Substitutions in a nanobody against a cysteine-rich CPCC domain-containing protein

Target, the cysteine-rich CPCC domain-containing protein from Campylobacterales: MSLALCFNCGNVKFGALCECDKCGIASTGDMDLDILFSDWHFSEDVLSKFGNVIVQIQQNTNDKNLAFWTFLKFISNEYPKILSIDVDERLVNEVEQILAELQIERFEIA

Starting nanobody, numbered sequentially along the chain: QVQLQESGGGLVQPGGSLRLSCAASGSISSILATGWYRQVPGKERELVATIFRSGITYFADSARGRFTISRGNAKNTVYLQMNNLKPEDTAVYYCWSILKTNYEEPTWGQGTQVTVSS

Structure prediction before any mutation:
């Protein structure tokens, strides 16, 4: 059984396409992201660090969708060879404001 | 059911290039991601690169900057372009795919030998 990031709560869950064992939420609806952020590509330690970033963002907002897009923008900014995305136009200003406020530090993934 | 066949391996001098191919057959519409692992005898397989259906790619640190991964127009073939090859790139390269129907058990090819030596 694979280990994977839960984008809803930051847990390292069992099964990339399965419900999170901590919060019960399943897939993001984007299977590529669910599989990318799994132990097929990253160590459990790195997945846990990605989870911590999600938790930090969620301290700034209760809006799960905003937190999700903010996390993706963080990854796109700091690890562009992993992911390059355009944030939903309706959210881009808030996403950038949260990232500017949090100043989340890049960490080494390899 | 999906079958994978690698090709393009061989002997090359340091600094040279090789292009590996992974041809898929069968129920290829079930493929979510295709990638490459490599294995030096006596060591664990290590991830090299992955390409997803959407075109998103991932590279292990050892491959970043020197290797590229792409999909052919027909979408049944994935290529690994390896440039500036080094002796430590010597390994058996395995194509692998994650399938929607059983994403916990990837499908593997038989492997192709890459040897980088003077």
């Amino acid at each position: 059984m694979s280990l994977a990031l839960c984008f809803n709560c930051g847990n390292v869950k069992f099964g990339a396409l399965c419900e999170c064992d901590k919060c019960g939420i399943a897939s993001t609806g984007d299977m590529d992201l669910d599989i990318l952020f799994s132990d097929w590509h990253f160590s459990e330690d790195v997945l846990s660090k990605f989870g911590n970033v999600i938790v930090q963002i969620q301290q700034n907002t209760n809006d799960k969708n905003l937190a999700f897009w903010t996390f993706l923008k963080f990854i796109s900014n700091e690890y562009p060879k992993i992911l390059s995305i355009d944030v939903d136009e309706r959210l881009v200003n808030e996403v950038e404001q949260i990232l500017a406020e949090l100043q989340i530090e890049r960490f080494e993934i390899a | 059911q999906v079958q994978l066949q690698e090709s393009g391996g061989g002997l090359v001098q340091p600094g040279g290039s090789l292009r590996l191919s992974c041809a898929a057959s069968g129920s290829i519409s079930s493929i979510l991601a295709t990638g490459w692992y490599r294995q030096v005898p006596g060591k664990e397989r290590e991830l090299v690169a992955t390409i997803f259906r959407s075109g998103i790619t991932y590279f292990a640190d050892s491959a970043r900057g020197r290797f590229t991964i792409s999909r052919g127009n027909a979408k049944n073939t994935v290529y690994l372009q390896m440039n500036n090859l080094k002796p430590e790139d010597t390994a058996v390269y395995y194509c692998w795919s994650i399938l929607k129907t059983n994403y916990e058990e990837p499908t593997w090819g038989q492997g192709t030998q890459v040897t980088v030596s003077s």

All structures here are computed, and each effect on binding is a judgment drawn from the modelled interface, not a measurement.

1. L99V shortens a CDR3 leucine that has no consistent contact with the target. Predicted affinity is essentially unchanged, and the starting sequence remains the working design. Valine makes no consistent contact either, so the interface probably has little use for this side chain.

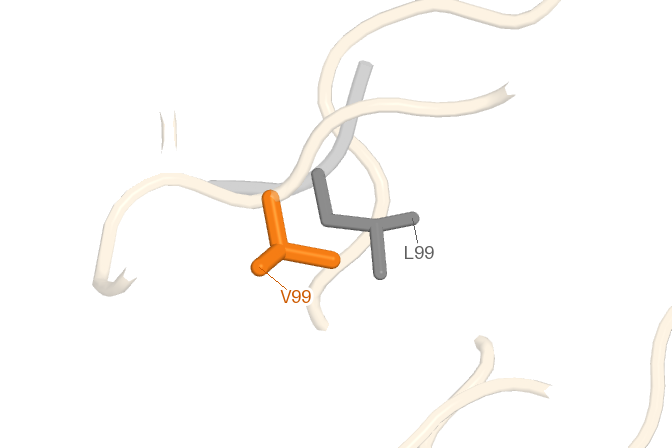
L99V, with the old side chain gray and the new one orange; target residues, blue in these close-ups, are too distant to be drawn here. Throughout, dashed lines are the polar contacts of just the one model drawn; only those that persist from model to model count as bonds in the text.

2. F52D+T57V changes two CDR2 residues. Phe52 rests against target Asp32, Ile35, Leu36 and His41, while Thr57 only grazes target Lys81 and Ile82. The pair is predicted to weaken binding greatly and is dropped. The variant cannot be placed reliably on the target. An aspartate would put negative charge beside target Asp32 and remove cover from nonpolar side chains, a plausible cause, although T57V may contribute.

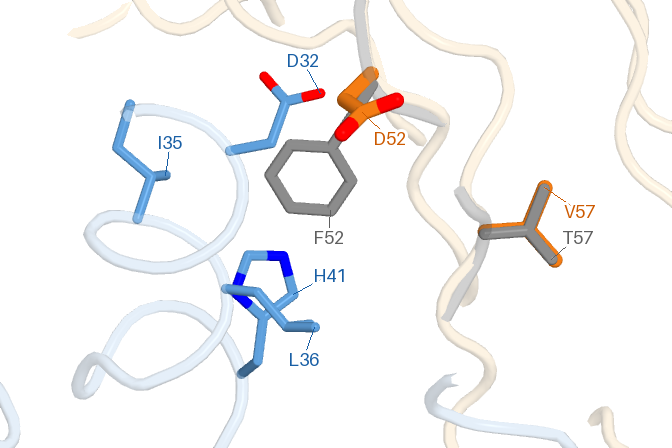
F52D+T57V laid onto the earlier design's pose, with target Asp32, Ile35, Leu36 and His41.

3. F52Y adds a hydroxyl to the ring that lies against target Asp32, Ile35, Leu36 and His41. The variant ranks worse, so phenylalanine stays. No dependable binding arrangement emerges. The site may lack room for the longer side chain, or a hydrogen-bond partner to compensate for burying its polar tip.

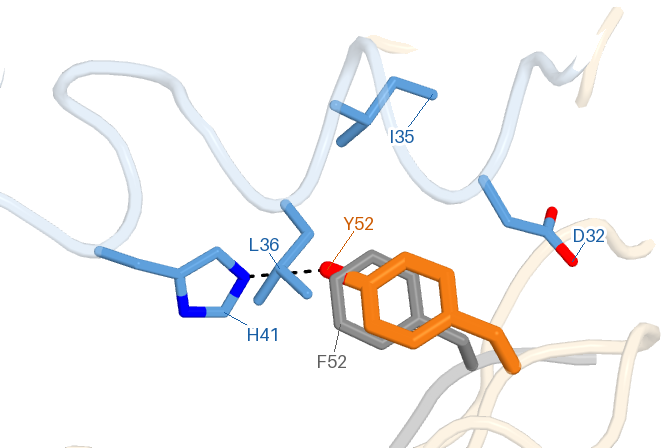
F52Y beside target Asp32, Ile35, Leu36 and His41.

4. P106E replaces a CDR3 proline that leans on target Trp40. Predicted affinity increases greatly, and the variant becomes the working design. Glu106 forms a hydrogen bond with Trp40, whose indole NH is a natural donor for a carboxylate. The nanobody's Glu104 also gains contact with target Gly15 and Trp40 and a hydrogen bond to the backbone of target Ala16. The benefit may therefore come both from the new polar partner and from a loop that settles better without proline's constraint.

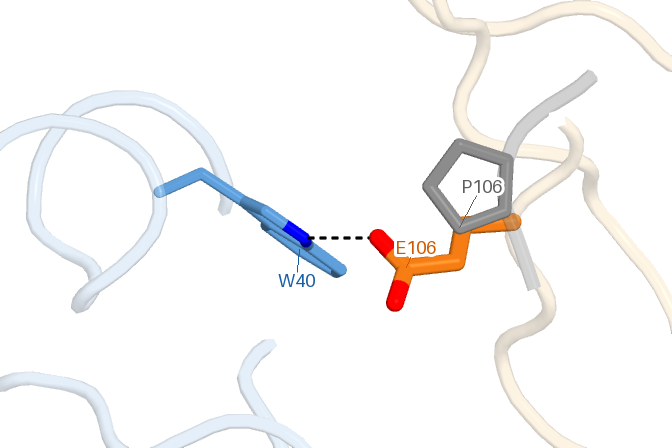
P106E beside target Trp40.

5. Y58H alters a CDR2 tyrosine that lies across target Leu36, His41, Phe42 and Ile82. The substitution is predicted to impair binding and is not kept. His58 retains the other contacts but no longer reaches Ile82. A smaller, more polar ring probably covers this largely nonpolar surface less well, and a new hydrogen bond from the nanobody's Glu104 to the backbone of target Leu17 does not compensate.

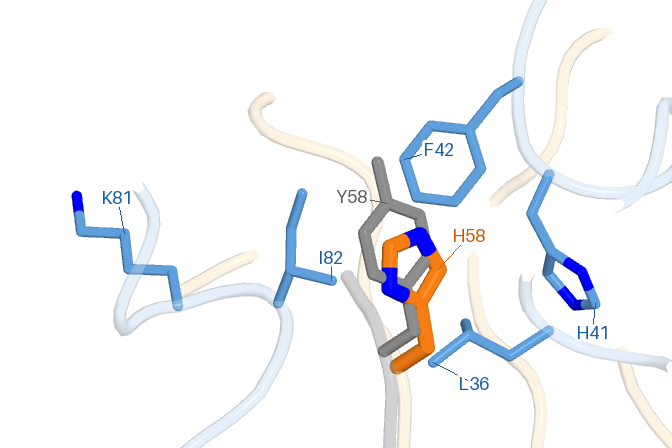
Y58H with target Leu36, His41, Phe42, Lys81 and Ile82.

6. F52L exchanges the ring touching target Asp32, Ile35, Leu36 and His41 for a branched aliphatic side chain. It is predicted to strengthen binding and joins the working design. Leu52 touches only Asp32 and Leu36, but its neighbors gain hydrogen bonds: the backbone of Arg53 to target Asp32, and Tyr58 to the backbone of target His41. The nanobody's Glu104 also bonds to the backbone of target Leu17, while its Tyr37 loses a bond to the backbone of target Trp40 and its Ile98 leaves target Ile35. Leucine may let CDR2 sit more snugly on the target helix while keeping the site nonpolar.

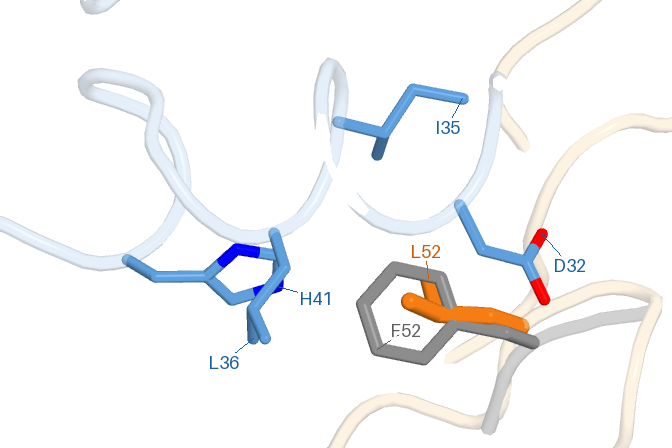
F52L with target Asp32, Ile35, Leu36 and His41.

7. L52G+I98T removes the side chain that meets target Asp32 and Leu36, and makes a polar residue of the CDR3 isoleucine against target Trp40. This variant ranks far worse and is discarded. Its position on the target is uncertain. Both substitutions take away nonpolar surface, and glycine may also loosen CDR2, so either could be responsible.

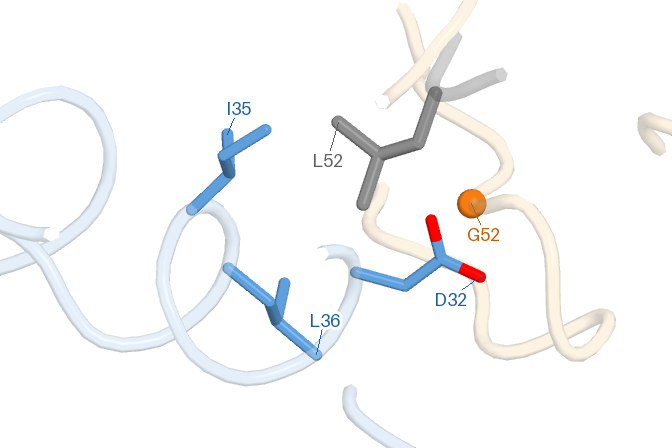
L52G with target Asp32, Ile35 and Leu36.

8. S30R+Y58F changes a CDR1 serine with no regular target contact, along with the tyrosine that covers target Leu36, His41 and Phe42 and hydrogen-bonds to the His41 backbone. Together they are predicted to improve binding, and both enter the working design. Phe58 keeps the ring contacts without the hydrogen bond, which suggests that the hydroxyl is dispensable. Arg30 finds no regular partner. The nanobody's Glu104 shifts toward target Ser2 and away from Gly15 and Leu17. These contacts do not clearly explain the gain, and neither substitution can be credited alone.

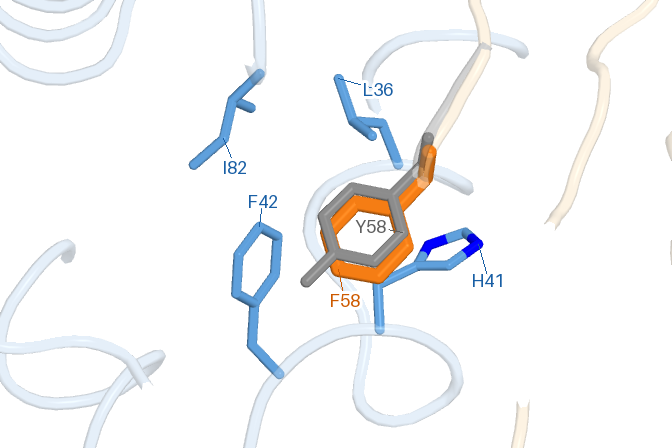
Y58F with target Leu36, His41, Phe42 and Ile82.

9. I98F+Y103R changes two CDR3 residues: Ile98, which touches target Trp40, and Tyr103, which touches target Met1. Predicted affinity decreases, and the pair is set aside. Phe98 reaches target Leu17 and Ile35 as well as Trp40, whereas Arg103 has no lasting contact. The nanobody's Tyr37 and Trp108 also meet Trp40, but its Glu104 loses touch with it. The larger ring may disturb the fit around this tryptophan, though the arginine could also be at fault. A broader set of contacts need not mean a better prediction.

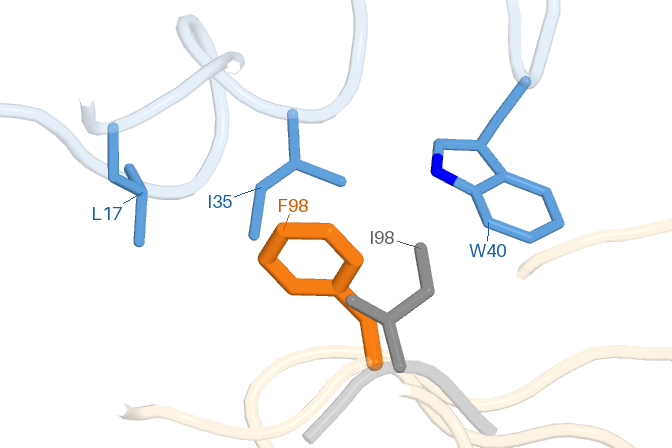
I98F with target Leu17, Ile35 and Trp40.

10. F58L replaces the aromatic ring lying over target Leu36, His41 and Phe42. A large drop in affinity is predicted, so Phe58 stays. Leu58 touches His41, Phe42 and Ile82 but gives up Leu36. The nanobody gains some contacts elsewhere, yet its Arg53 loses the backbone hydrogen bond to target Asp32 and its Glu106 leaves target Trp40. Nonpolar character alone seems insufficient here: a broad, flat ring probably spans this surface better.

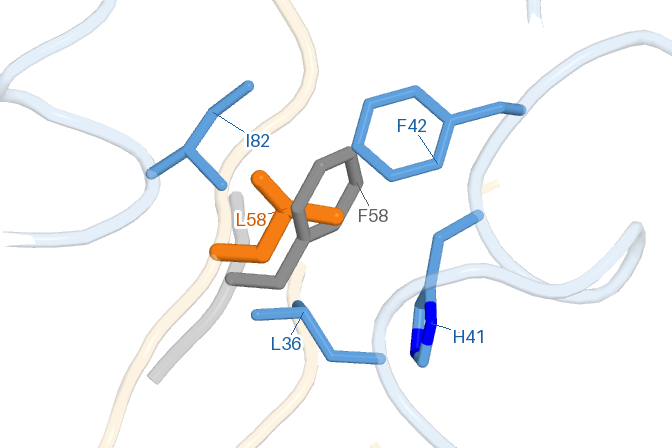
F58L with target Leu36, His41, Phe42 and Ile82.

11. L52Y puts tyrosine in place of the leucine, which in the working design now touches target Asp32, Ile35 and Leu36. It is predicted to impair binding severely and is rejected. As in trial 3, the complex has no reliable arrangement. The same result in a different background supports the idea that a long ring with a polar tip fits this site poorly.

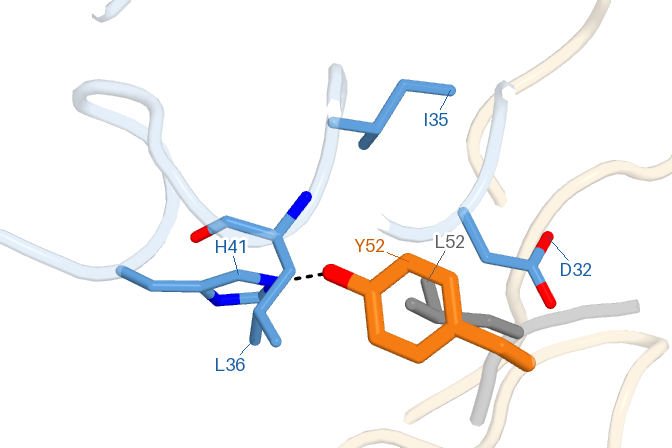
L52Y with target Asp32, Ile35, Leu36 and His41.

12. L52F+N102D restores phenylalanine at the site against target Asp32, Ile35 and Leu36, and adds a charge at a CDR3 position with no consistent target contact. The combination ranks worse and is not adopted. Phe52 regains target His41, and Asp102 remains unengaged. The nanobody's Tyr37 recovers its bond to the backbone of target Trp40, but Arg53 loses its backbone bond to target Asp32 and Glu106 leaves Trp40. This largely reverses trial 6, so the ring is the likelier cause, though Asp102 may play a part.

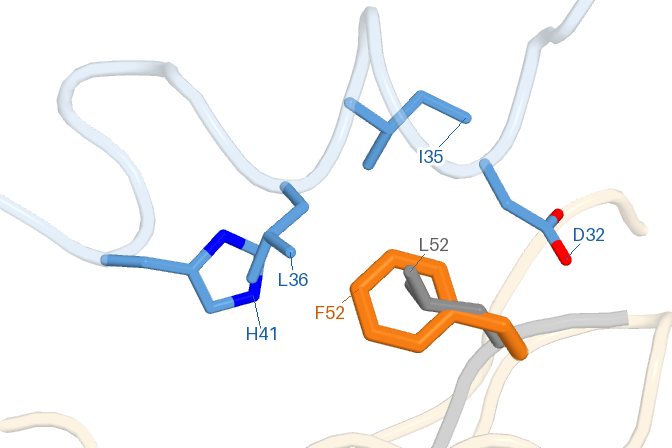
L52F with target Asp32, Ile35, Leu36 and His41.

13. I56F+E106L enlarges a CDR2 isoleucine that only brushes target Asp32, Leu36, Ile82 and Leu83, and removes the carboxylate beside target Trp40. Predicted affinity decreases sharply, leaving the working design as it is. Phe56 makes fuller contact with Leu36, Ile82 and Leu83, and Leu106 still touches Trp40. However, the nanobody's Leu52 loses target Ile35 and Leu36, its Arg53 loses the bond to target Asp32, and its Arg64 approaches the similarly charged target Lys81. The new ring may displace CDR2, and the loss of glutamate may add to the cost.

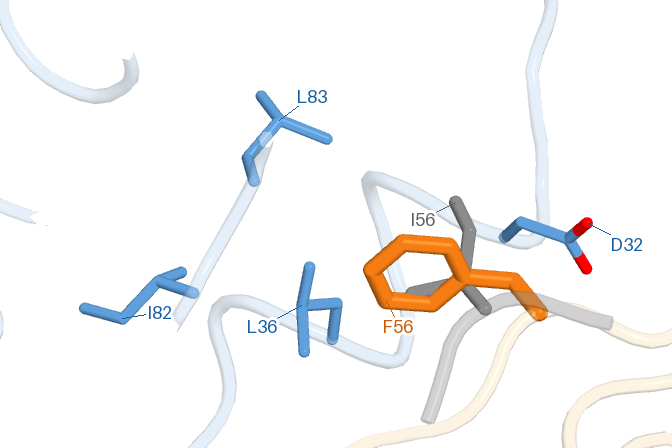
I56F with target Asp32, Leu36, Ile82 and Leu83.

14. L99I+Y103G changes the CDR3 leucine that has no regular target partner and removes the ring touching target Met1. The variant ranks about level with the working design, which is retained. Ile99 stays out of contact, Gly103 only skims target Leu17, and the nanobody's Glu104 fits less closely against target Ser2. Losing a whole aromatic side chain with so little effect suggests that the Met1 contact is peripheral.

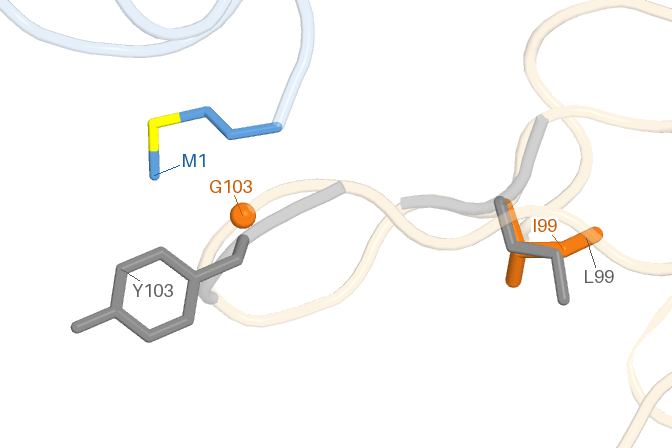
L99I+Y103G with target Met1.

15. W96L+E106F changes two CDR3 residues that both lie against target Trp40. The pair is predicted to weaken binding greatly and is left behind. Leu96 still touches Trp40, but Phe106 has no stable contact. The nanobody's Ala33 and Tyr37 now meet Trp40, while its Glu104 leaves it and its Leu52 loses target Ile35. The setting around the target tryptophan appears to be rearranged, perhaps through loss of the large indole, the carboxylate or both.

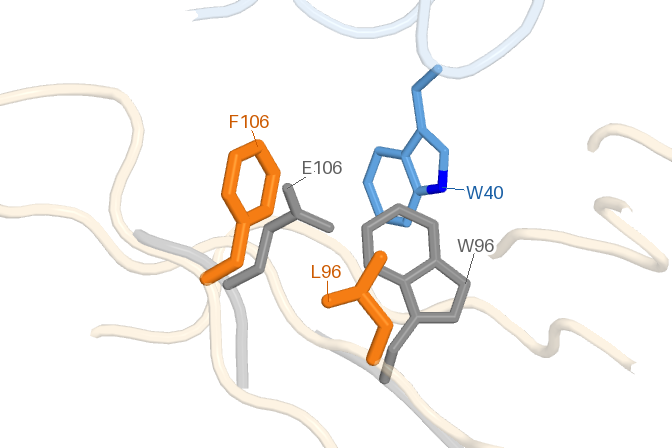
W96L+E106F beside target Trp40.

16. T50A+F58E replaces a CDR2 threonine that touches and hydrogen-bonds to target His41, along with the ring over target Leu36, His41 and Phe42. The result ranks far worse, and neither substitution is kept. No trustworthy complex is obtained. Alanine cannot supply the side-chain hydrogen bond, and glutamate would bring charge onto a mostly nonpolar surface, so the pair probably undermines the hold on His41 from two sides.

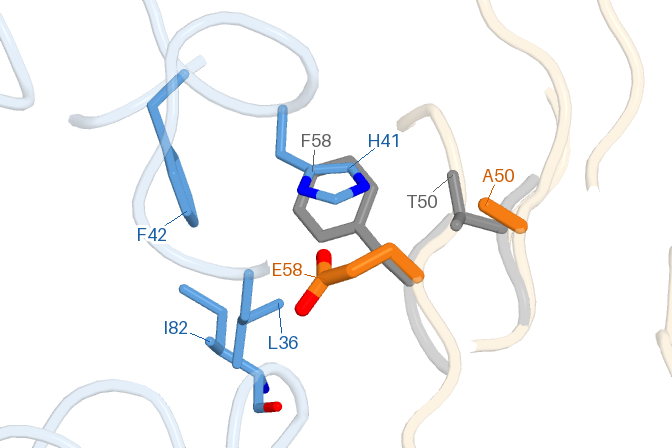
T50A+F58E laid onto the earlier design's pose, with target Leu36, His41, Phe42 and Ile82.

17. L32Y+I56V enlarges the nanobody's CDR1 leucine against target Met31 and Ile35, and trims the isoleucine that lightly touches target Asp32, Leu36, Ile82 and Leu83. Binding is predicted to weaken, so the pair is dropped. Tyr32 keeps only Met31, and Val56 has no steady contact. The nanobody's Ala33 and Ile98 take up target Ile35 and its Lys100 meets target Leu17, but its Glu104 loses close contact with target Ser2 and Trp40. Either substitution could be loosening the fit along the target helix.

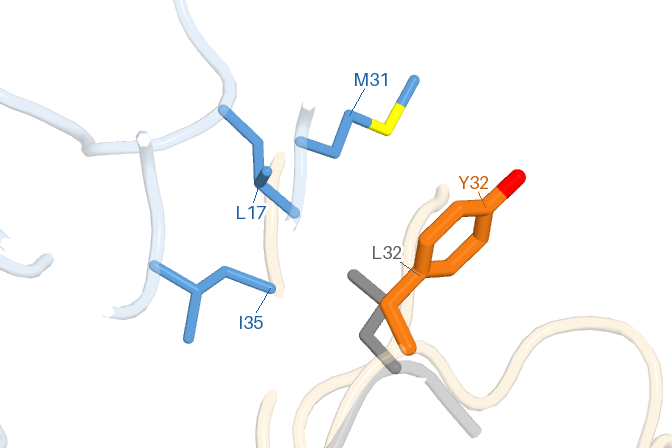
L32Y with target Leu17, Met31 and Ile35.

18. L52R introduces a long, positively charged side chain where leucine meets target Asp32, Ile35 and Leu36. Predicted affinity falls steeply, and leucine is retained. The variant has no well-defined placement. Although arginine could in principle pair with Asp32, its length and charge probably do not suit a confined site beside Ile35 and Leu36.

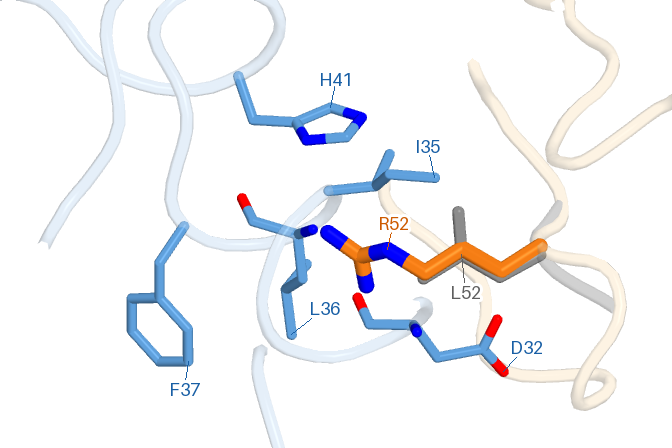
L52R laid onto the earlier design's pose, with target Asp32, Ile35, Leu36, Phe37 and His41.

19. L52A cuts the same leucine, against target Asp32, Ile35 and Leu36, down to a methyl group. This is predicted to impair binding substantially and is not carried forward. Ala52 touches only Asp32, and the nanobody's Arg53 loses its backbone hydrogen bond to that residue. Alanine is probably too short to cover Ile35 and Leu36, so the advantage of leucine over phenylalanine does not extend to ever smaller side chains.

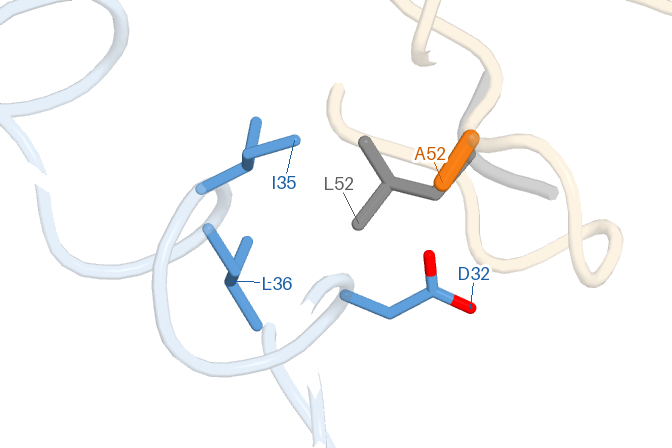
L52A with target Asp32, Ile35 and Leu36.

The best design overall is the working design from trial 8. It carries S30R+F52L+Y58F+P106E, ranks far better than the starting nanobody and has a confidently modelled interface.

Final sequence: QVQLQESGGGLVQPGGSLRLSCAASGSISRILATGWYRQVPGKERELVATILRSGITFFADSARGRFTISRGNAKNTVYLQMNNLKPEDTAVYYCWSILKTNYEEETWGQGTQVTVSS

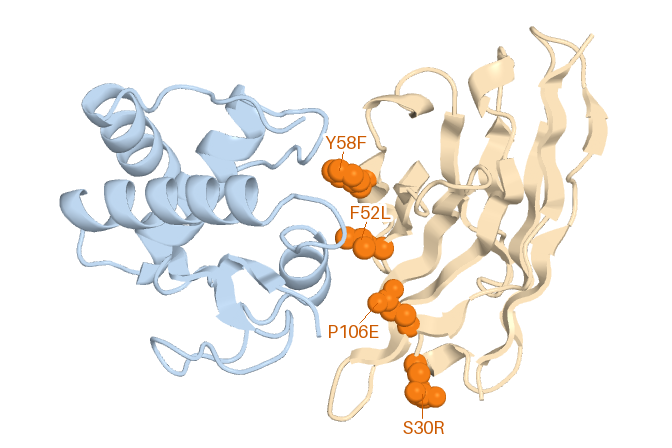
The final complex, with the target pale blue, the nanobody pale orange and the side chains that differ from the start shown as orange spheres.

The predictions favor a binder that covers the target's helical Met31, Asp32, Ile35 and Leu36 together with its loop residues Trp40, His41 and Phe42. On the helix, nanobody position 52 does best with a medium-sized nonpolar side chain. Leucine ranks above phenylalanine, while tyrosine, arginine and alanine fare poorly, as do aspartate and glycine in paired substitutions. Beside it, the nanobody's Leu32 covers target Met31 and Ile35, and its Ser54 and Arg53 backbone hydrogen-bond to target Asp32.

Over target Leu36, His41 and Phe42, the predictions favor a six-membered aromatic ring at nanobody position 58, with phenylalanine or tyrosine preferred to histidine or leucine. The nanobody's Thr50 and framework Leu47 complete the contact with His41.

Around target Trp40, the favored arrangement combines the nanobody's nonpolar Trp96 and Ile98 with Glu106. Glutamate is a large predicted gain over proline, although its hydrogen bond to Trp40 does not persist in the final model. The nanobody's Glu104 adds hydrogen bonds to target Ser2 and the Ala16 backbone. Positions 99 and 103 appear more forgiving, and the separate value of Arg30 is unresolved.

Overall, the predictions argue against putting charge on the nonpolar sites, removing the side chains that cover them, or adding bulk that gains local contacts at the expense of neighboring ones.